# Substitutions in a nanobody against a bacterial DoxX family protein

The target, a bacterial DoxX family protein: MNAPKLSGSTLQNLGLLVLRVGVGSSMFLNHGLGKLLAGPEKWEKVGGAMEMVGISFLPLFWGFMAAFAESIGSLMLVLGLKTRLAAFLLACTMVMAALTHLNLPPEEARAGWSGASHALEFLSVSVALICLGGGAWGLDRKG

The starting nanobody, numbered sequentially: EVQLVESGGGVVQPGGSLRLSCVASRITDLGYLMAWYRQTPGNQRDWLATIFRYGDTGYADSVKGRFTVSRDNAKNTVYLQMNSLRPEDTALYYCRDHQYDYWGQGTLVTVSS

Every structure and every effect on binding described here was predicted by computer, and none was measured.

## Step 1: L to W at position 33, R to K at position 53

Taken together, these substitutions were predicted to disfavor binding. In the starting binder, L33 of CDR1 rested against target N103 and L104, while R53 of CDR2 formed a salt bridge with target E51. The variant could not be placed reliably, so the contacts did not reveal whether the bulkier W or the shorter K was responsible. The starting design remained the baseline.

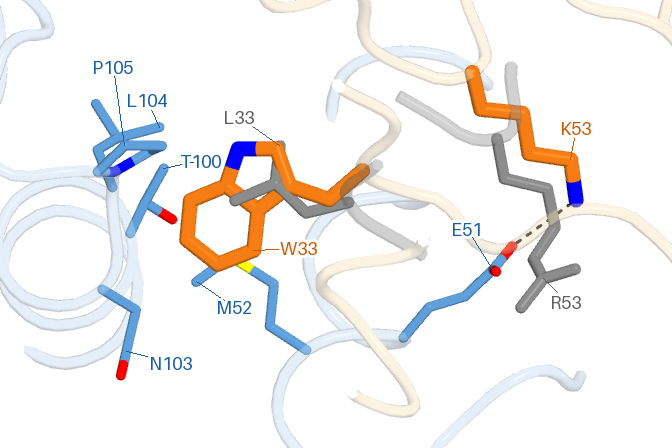
L to W at position 33 and R to K at position 53 near target E51, N103 and L104, with old side chains gray, new ones orange and target residues blue. Dashes in these pictures mark polar contacts in a single prediction; a bond that most other predictions lack is treated as absent in the text.

## Step 2: T to F at position 50, G to L at position 58

With this CDR2 pair, the binder was predicted to be on par with the baseline. Binder T50 had hydrogen-bonded to target E108, whereas F50 lay against P105, E107 and E108. Binder L58 only grazed the target. The added packing may have been offset, since binder W47 lost its packing with target P105 and E108. Neither substitution was kept.

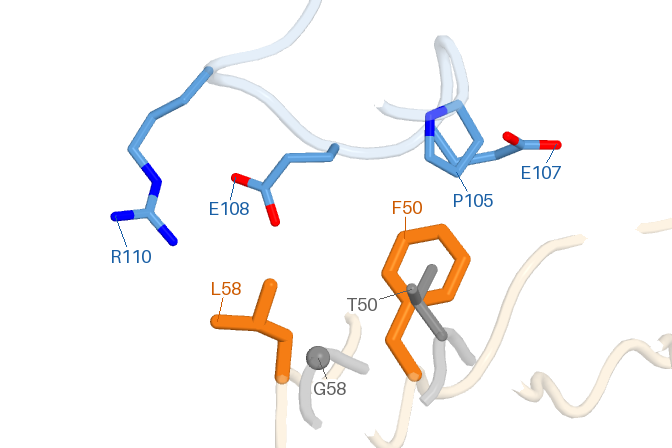
T to F at position 50 and G to L at position 58, with target P105, E107, E108 and R110.

## Step 3: Y to T at position 32, H to W at position 98

Here the substitutions lowered predicted binding and were dropped. Binder Y32 had covered target G48, A49 and E51, and H98 in CDR3 had leaned on target P105. No dependable pose emerged, though a short T would plausibly cover less of that helix surface than a ring.

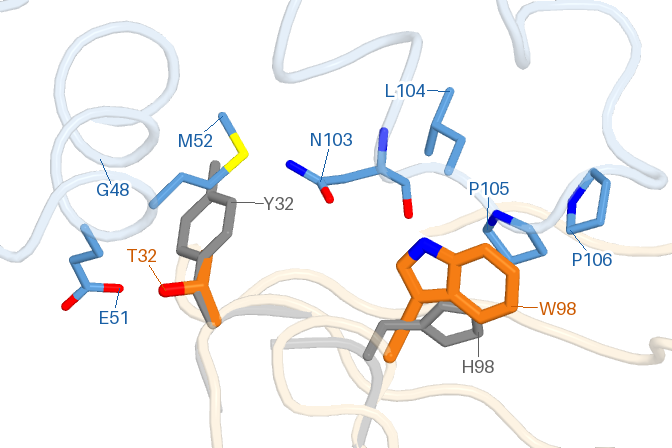
Y to T at position 32 and H to W at position 98, overlaid on the earlier pose near target G48, E51 and P105.

## Step 4: Y to K at position 32, R to H at position 53

Computed binding by this variant trailed that of the baseline, which was retained. The substitutions removed both the binder ring lying over target G48 and A49 and the arginine paired with target E51. Histidine is shorter and mostly uncharged, making it a doubtful salt-bridge partner, but the modelled complex was too uncertain to confirm this.

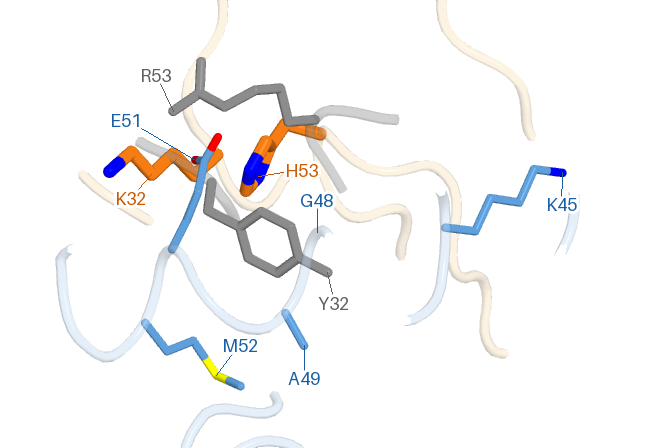
Y to K at position 32 and R to H at position 53, with target G48, A49 and E51.

## Step 5: Y to K at position 32, A to F at position 35

On this prediction, the two CDR1 substitutions would make binding weaker, and they were discarded. Binder A35 had only brushed target P105. With no trustworthy pose, crowding by F35 could not be distinguished from the loss of the Y32 ring. Any attraction between binder K32 and target E51 apparently did not compensate.

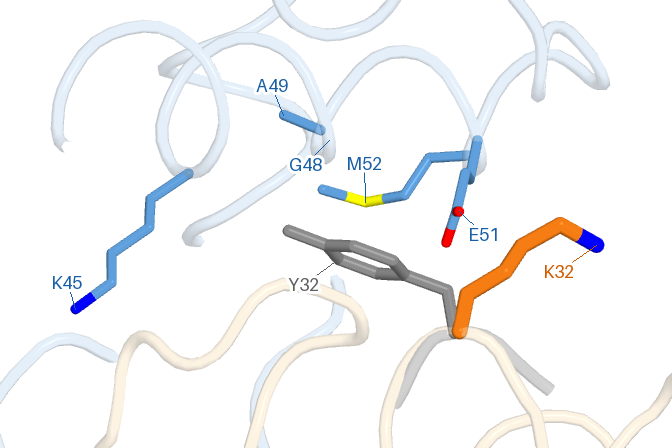
Y to K at position 32, with target G48, A49 and E51.

## Step 6: F to L at position 52, Y to V at position 54

Taken as a pair, these substitutions appeared to favor binding in the model, and the variant became the baseline. Binder F52 had touched target T100 and L104, while L52 retained the T100 contact. Binder Y54 had lain against target K45, G48 and P59, whereas V54 nestled against K42, K45 and V46.

Between them, binder R53 now formed its salt bridge with target E44, and binder Q99 took up packing against E51. The smaller side chains may have let CDR2 settle differently along the helix, although neither could be credited alone.

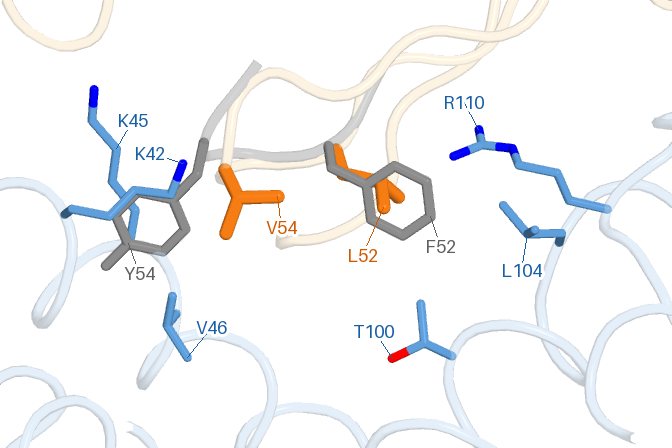
F to L at position 52 and Y to V at position 54, with the old binder overlaid on the new pose near target K42, K45, V46 and T100.

## Step 7: G to I at position 31, Y to N at position 32

These CDR1 substitutions gave a poorer predicted binder than the baseline and were not carried forward. Binder I31, like the glycine before it, scarcely reached target E51. Binder Y32 had packed against G48 and A49 and made a backbone hydrogen bond with E51, but N32 merely skimmed this patch. A small polar side chain probably could not replace the ring's broad face.

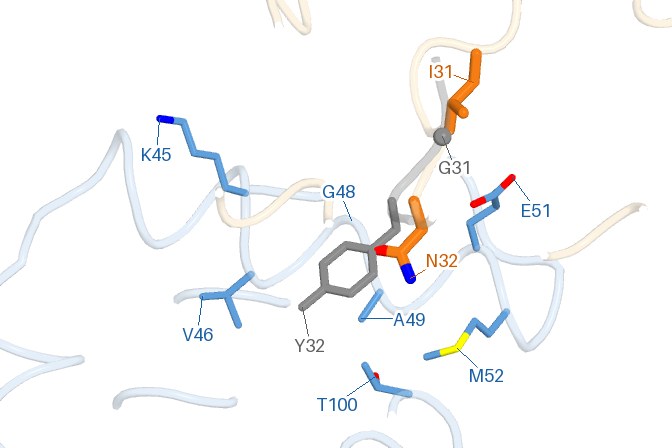
G to I at position 31 and Y to N at position 32, with target G48, A49, E51 and M52.

## Step 8: L to F at position 52, R to M at position 53

Here the pair sharply lowered computed binding, and the baseline stood. Binder L52 had contacted target T100, while R53 had paired with E44 and lain along K45. Methionine offers a flexible chain but no charge, so losing the salt bridge was a plausible cost. The variant had no reliable pose, however, and the restored F52 may also have contributed.

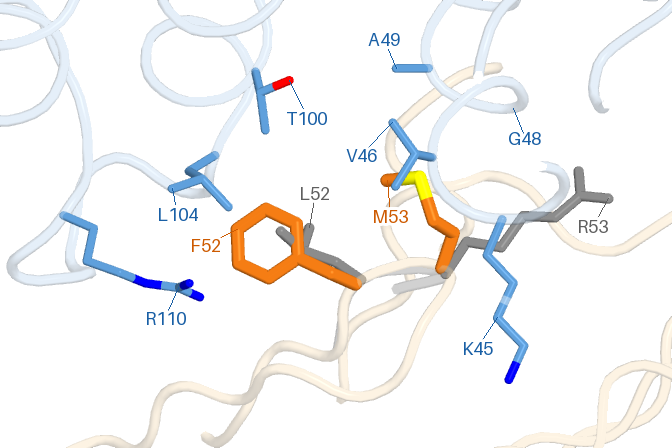
L to F at position 52 and R to M at position 53, overlaid on the earlier pose near target K45, T100 and L104.

## Step 9: D to P at position 29, G to I at position 58

Predicted binding by this variant fell far behind that of the baseline, and it was set aside. Binder D29 had sat near the like-charged target E44, and G58 had grazed E108 and R110. These contacts did not explain the drop, and the variant's placement was uncertain. Adding proline or removing glycine may have restricted the loop backbones.

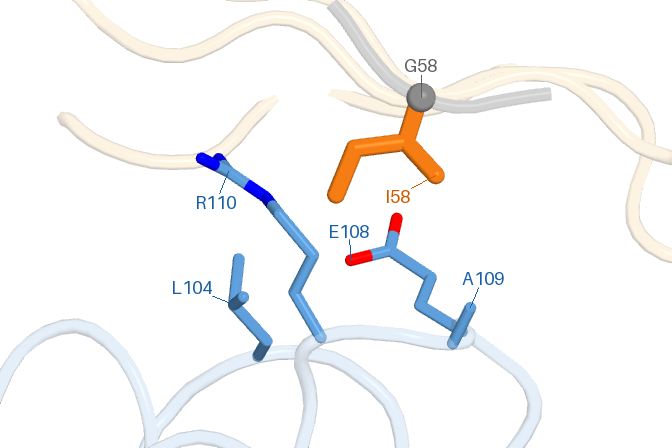
G to I at position 58, with target L104, E108 and R110.

## Step 10: G to P at position 31, Q to R at position 99

By this prediction, the substitutions would make binding stronger, and both entered the baseline. Binder Q99 in CDR3 had hydrogen-bonded to the backbone of target E51. R99 still packed against that residue but formed a salt bridge with it, a natural match for an acidic side chain.

Binder P31 made only glancing contact, while neighboring Y32 gained packing against target E51 and M52. The benefit could have come from charge pairing, a stiffer CDR1 or both.

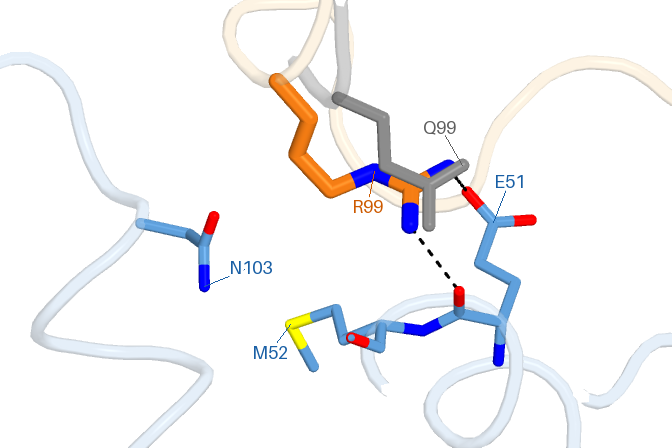
Q to R at position 99, with target E51, M52 and N103.

## Step 11: T to V at position 50, L to S at position 52

Together, these substitutions were predicted to disfavor binding strongly, and neither was kept. Valine lacks the hydroxyl with which binder T50 had bonded to target E108. Serine removed the hydrophobic bulk of binder L52, by then only lightly touching T100 and L104. Without a credible pose, the cause remained open.

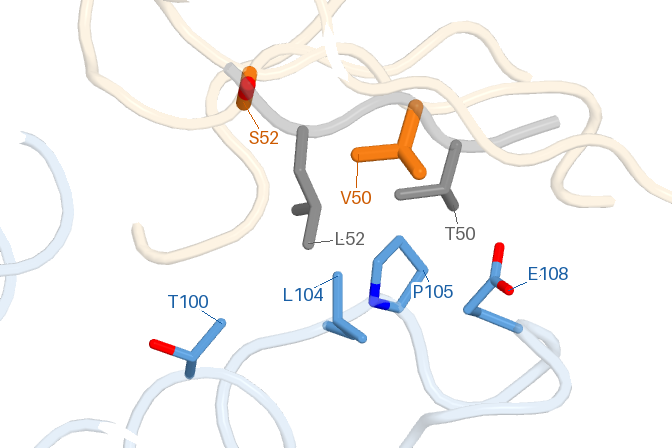
T to V at position 50 and L to S at position 52, with target T100, L104, P105 and E108.

## Step 12: P to A at position 31, Y to L at position 32

With this pair, the design was expected to bind far more poorly than the baseline, which stayed in place. Binder A31 remained peripheral. L32 preserved most of the tyrosine's contacts but no longer covered target G48, and binder R53 lost its salt bridge with E44. A flat ring may fit over a helical glycine better than a branched chain, though losing proline could also have mattered.

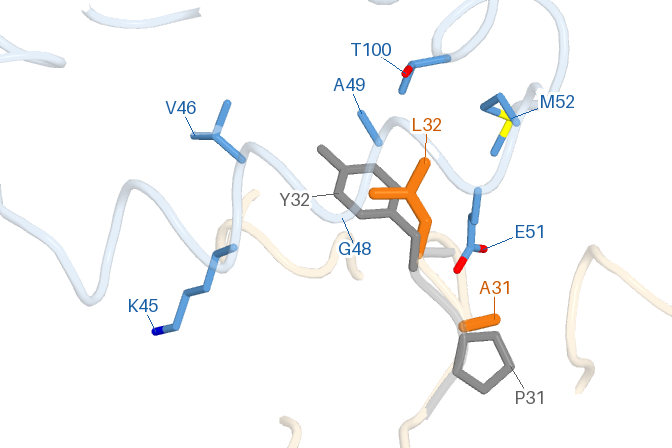
P to A at position 31 and Y to L at position 32, with target G48, A49, E51 and M52.

## Step 13: D to S at position 29, L to F at position 33

Here the substitutions raised predicted binding and formed the new baseline. Binder position 29 had no persistent target contact before or after. F33 kept the leucine's contacts with target N103 and L104 and also reached M52 and T100, suggesting that its ring filled space between two helices.

Binder V54 gained a backbone hydrogen bond with target K42, while T50 lost its bond to E108. An indirect contribution from S29 could not be excluded.

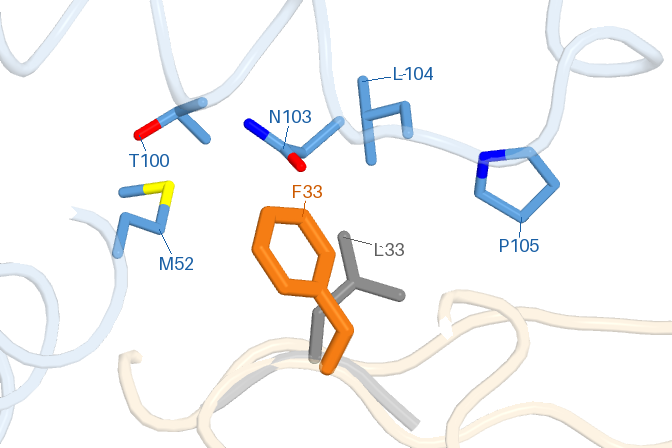
L to F at position 33, with target M52, T100, N103 and L104.

## Step 14: Y to F at position 32, T to Y at position 57

Modelled binding by this variant lagged far behind that of the baseline, so it was dropped. Binder F32 reproduced the tyrosine's contacts with target G48, A49 and E51. In CDR2, Y57 skirted target E108 and R110 just as T57 had. The contacts therefore did not explain the loss, which could reflect the missing hydroxyl at 32 or the added bulk at 57.

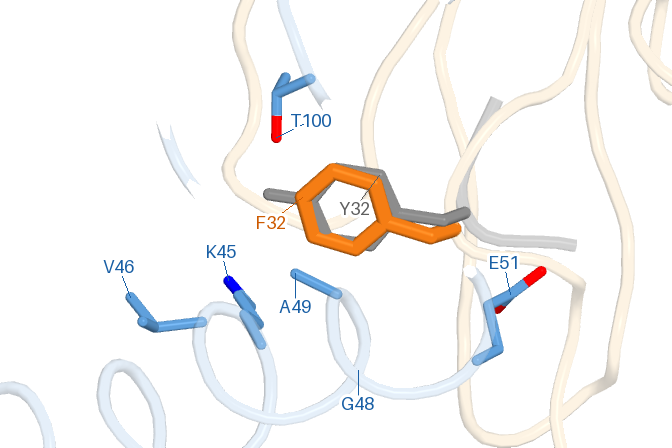
Y to F at position 32, with target G48, A49 and E51.

## Step 15: P to Y at position 31, V to A at position 54

On this prediction, the pair would make binding much weaker, and the baseline was unchanged. Binder Y31 gained packing against target E51, but Y32 lost its own. Binder A54 kept the backbone bond to K42 and the contact with V46 while giving up K45. Reduced helix coverage or a looser CDR1 may have outweighed the new contact.

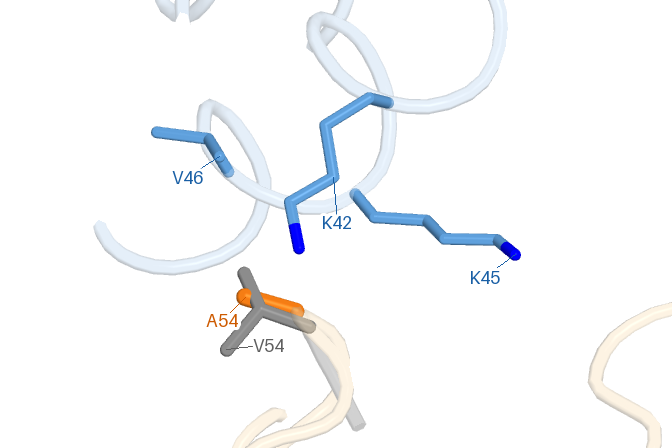
V to A at position 54, with target K42, K45 and V46.

## Step 16: P to F at position 31, T to N at position 57

Taken together, these substitutions appeared to disfavor binding heavily in the model and were not retained. Binder P31 had only brushed target E51, as T57 had E108 and R110. Such light contacts did not account for the result, and no convincing pose was found. An effect on loop shape was one possibility.

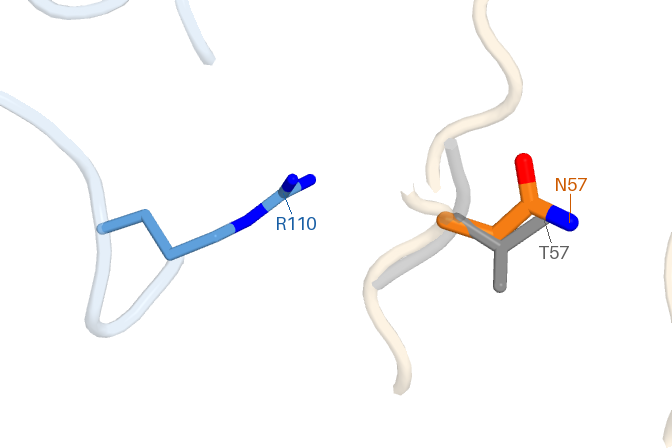
T to N at position 57, overlaid on the earlier pose near target R110.

## The resulting design and what the target favors

The best design was the baseline set in step 13, with far better predicted binding than the start. It carried the substituted residues S29, P31, F33, L52, V54 and R99.

Final sequence: EVQLVESGGGVVQPGGSLRLSCVASRITSLPYFMAWYRQTPGNQRDWLATILRVGDTGYADSVKGRFTVSRDNAKNTVYLQMNSLRPEDTALYYCRDHRYDYWGQGTLVTVSS

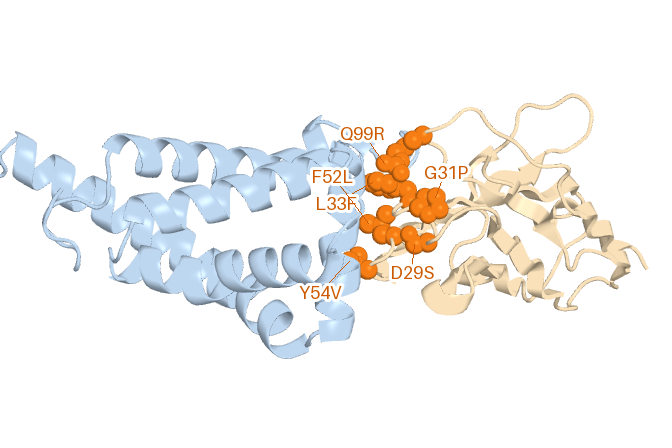
The whole final complex, with the target pale blue, the binder pale orange and side chains that differ from the start as orange spheres.

Because substitutions always came in pairs, preferences at single positions remained inferences. The predictions favored aromatic packing from CDR1, with binder Y32 over target G48, A49 and E51, and F33 against M52, T100, N103 and L104. They also favored arginines facing the acidic helix residues, binder R53 at target E44 and R99 at E51, alongside compact hydrophobic side chains at binder positions 52 and 54. Binder W47, T50 and H98 covered the target loop around P105.

The predictions disfavored every variant that replaced binder Y32, R53 or T57, or P31 once it was present. Variants that shrank position 52 to S or 54 to A also fared much worse, suggesting that those positions were best kept at moderate size.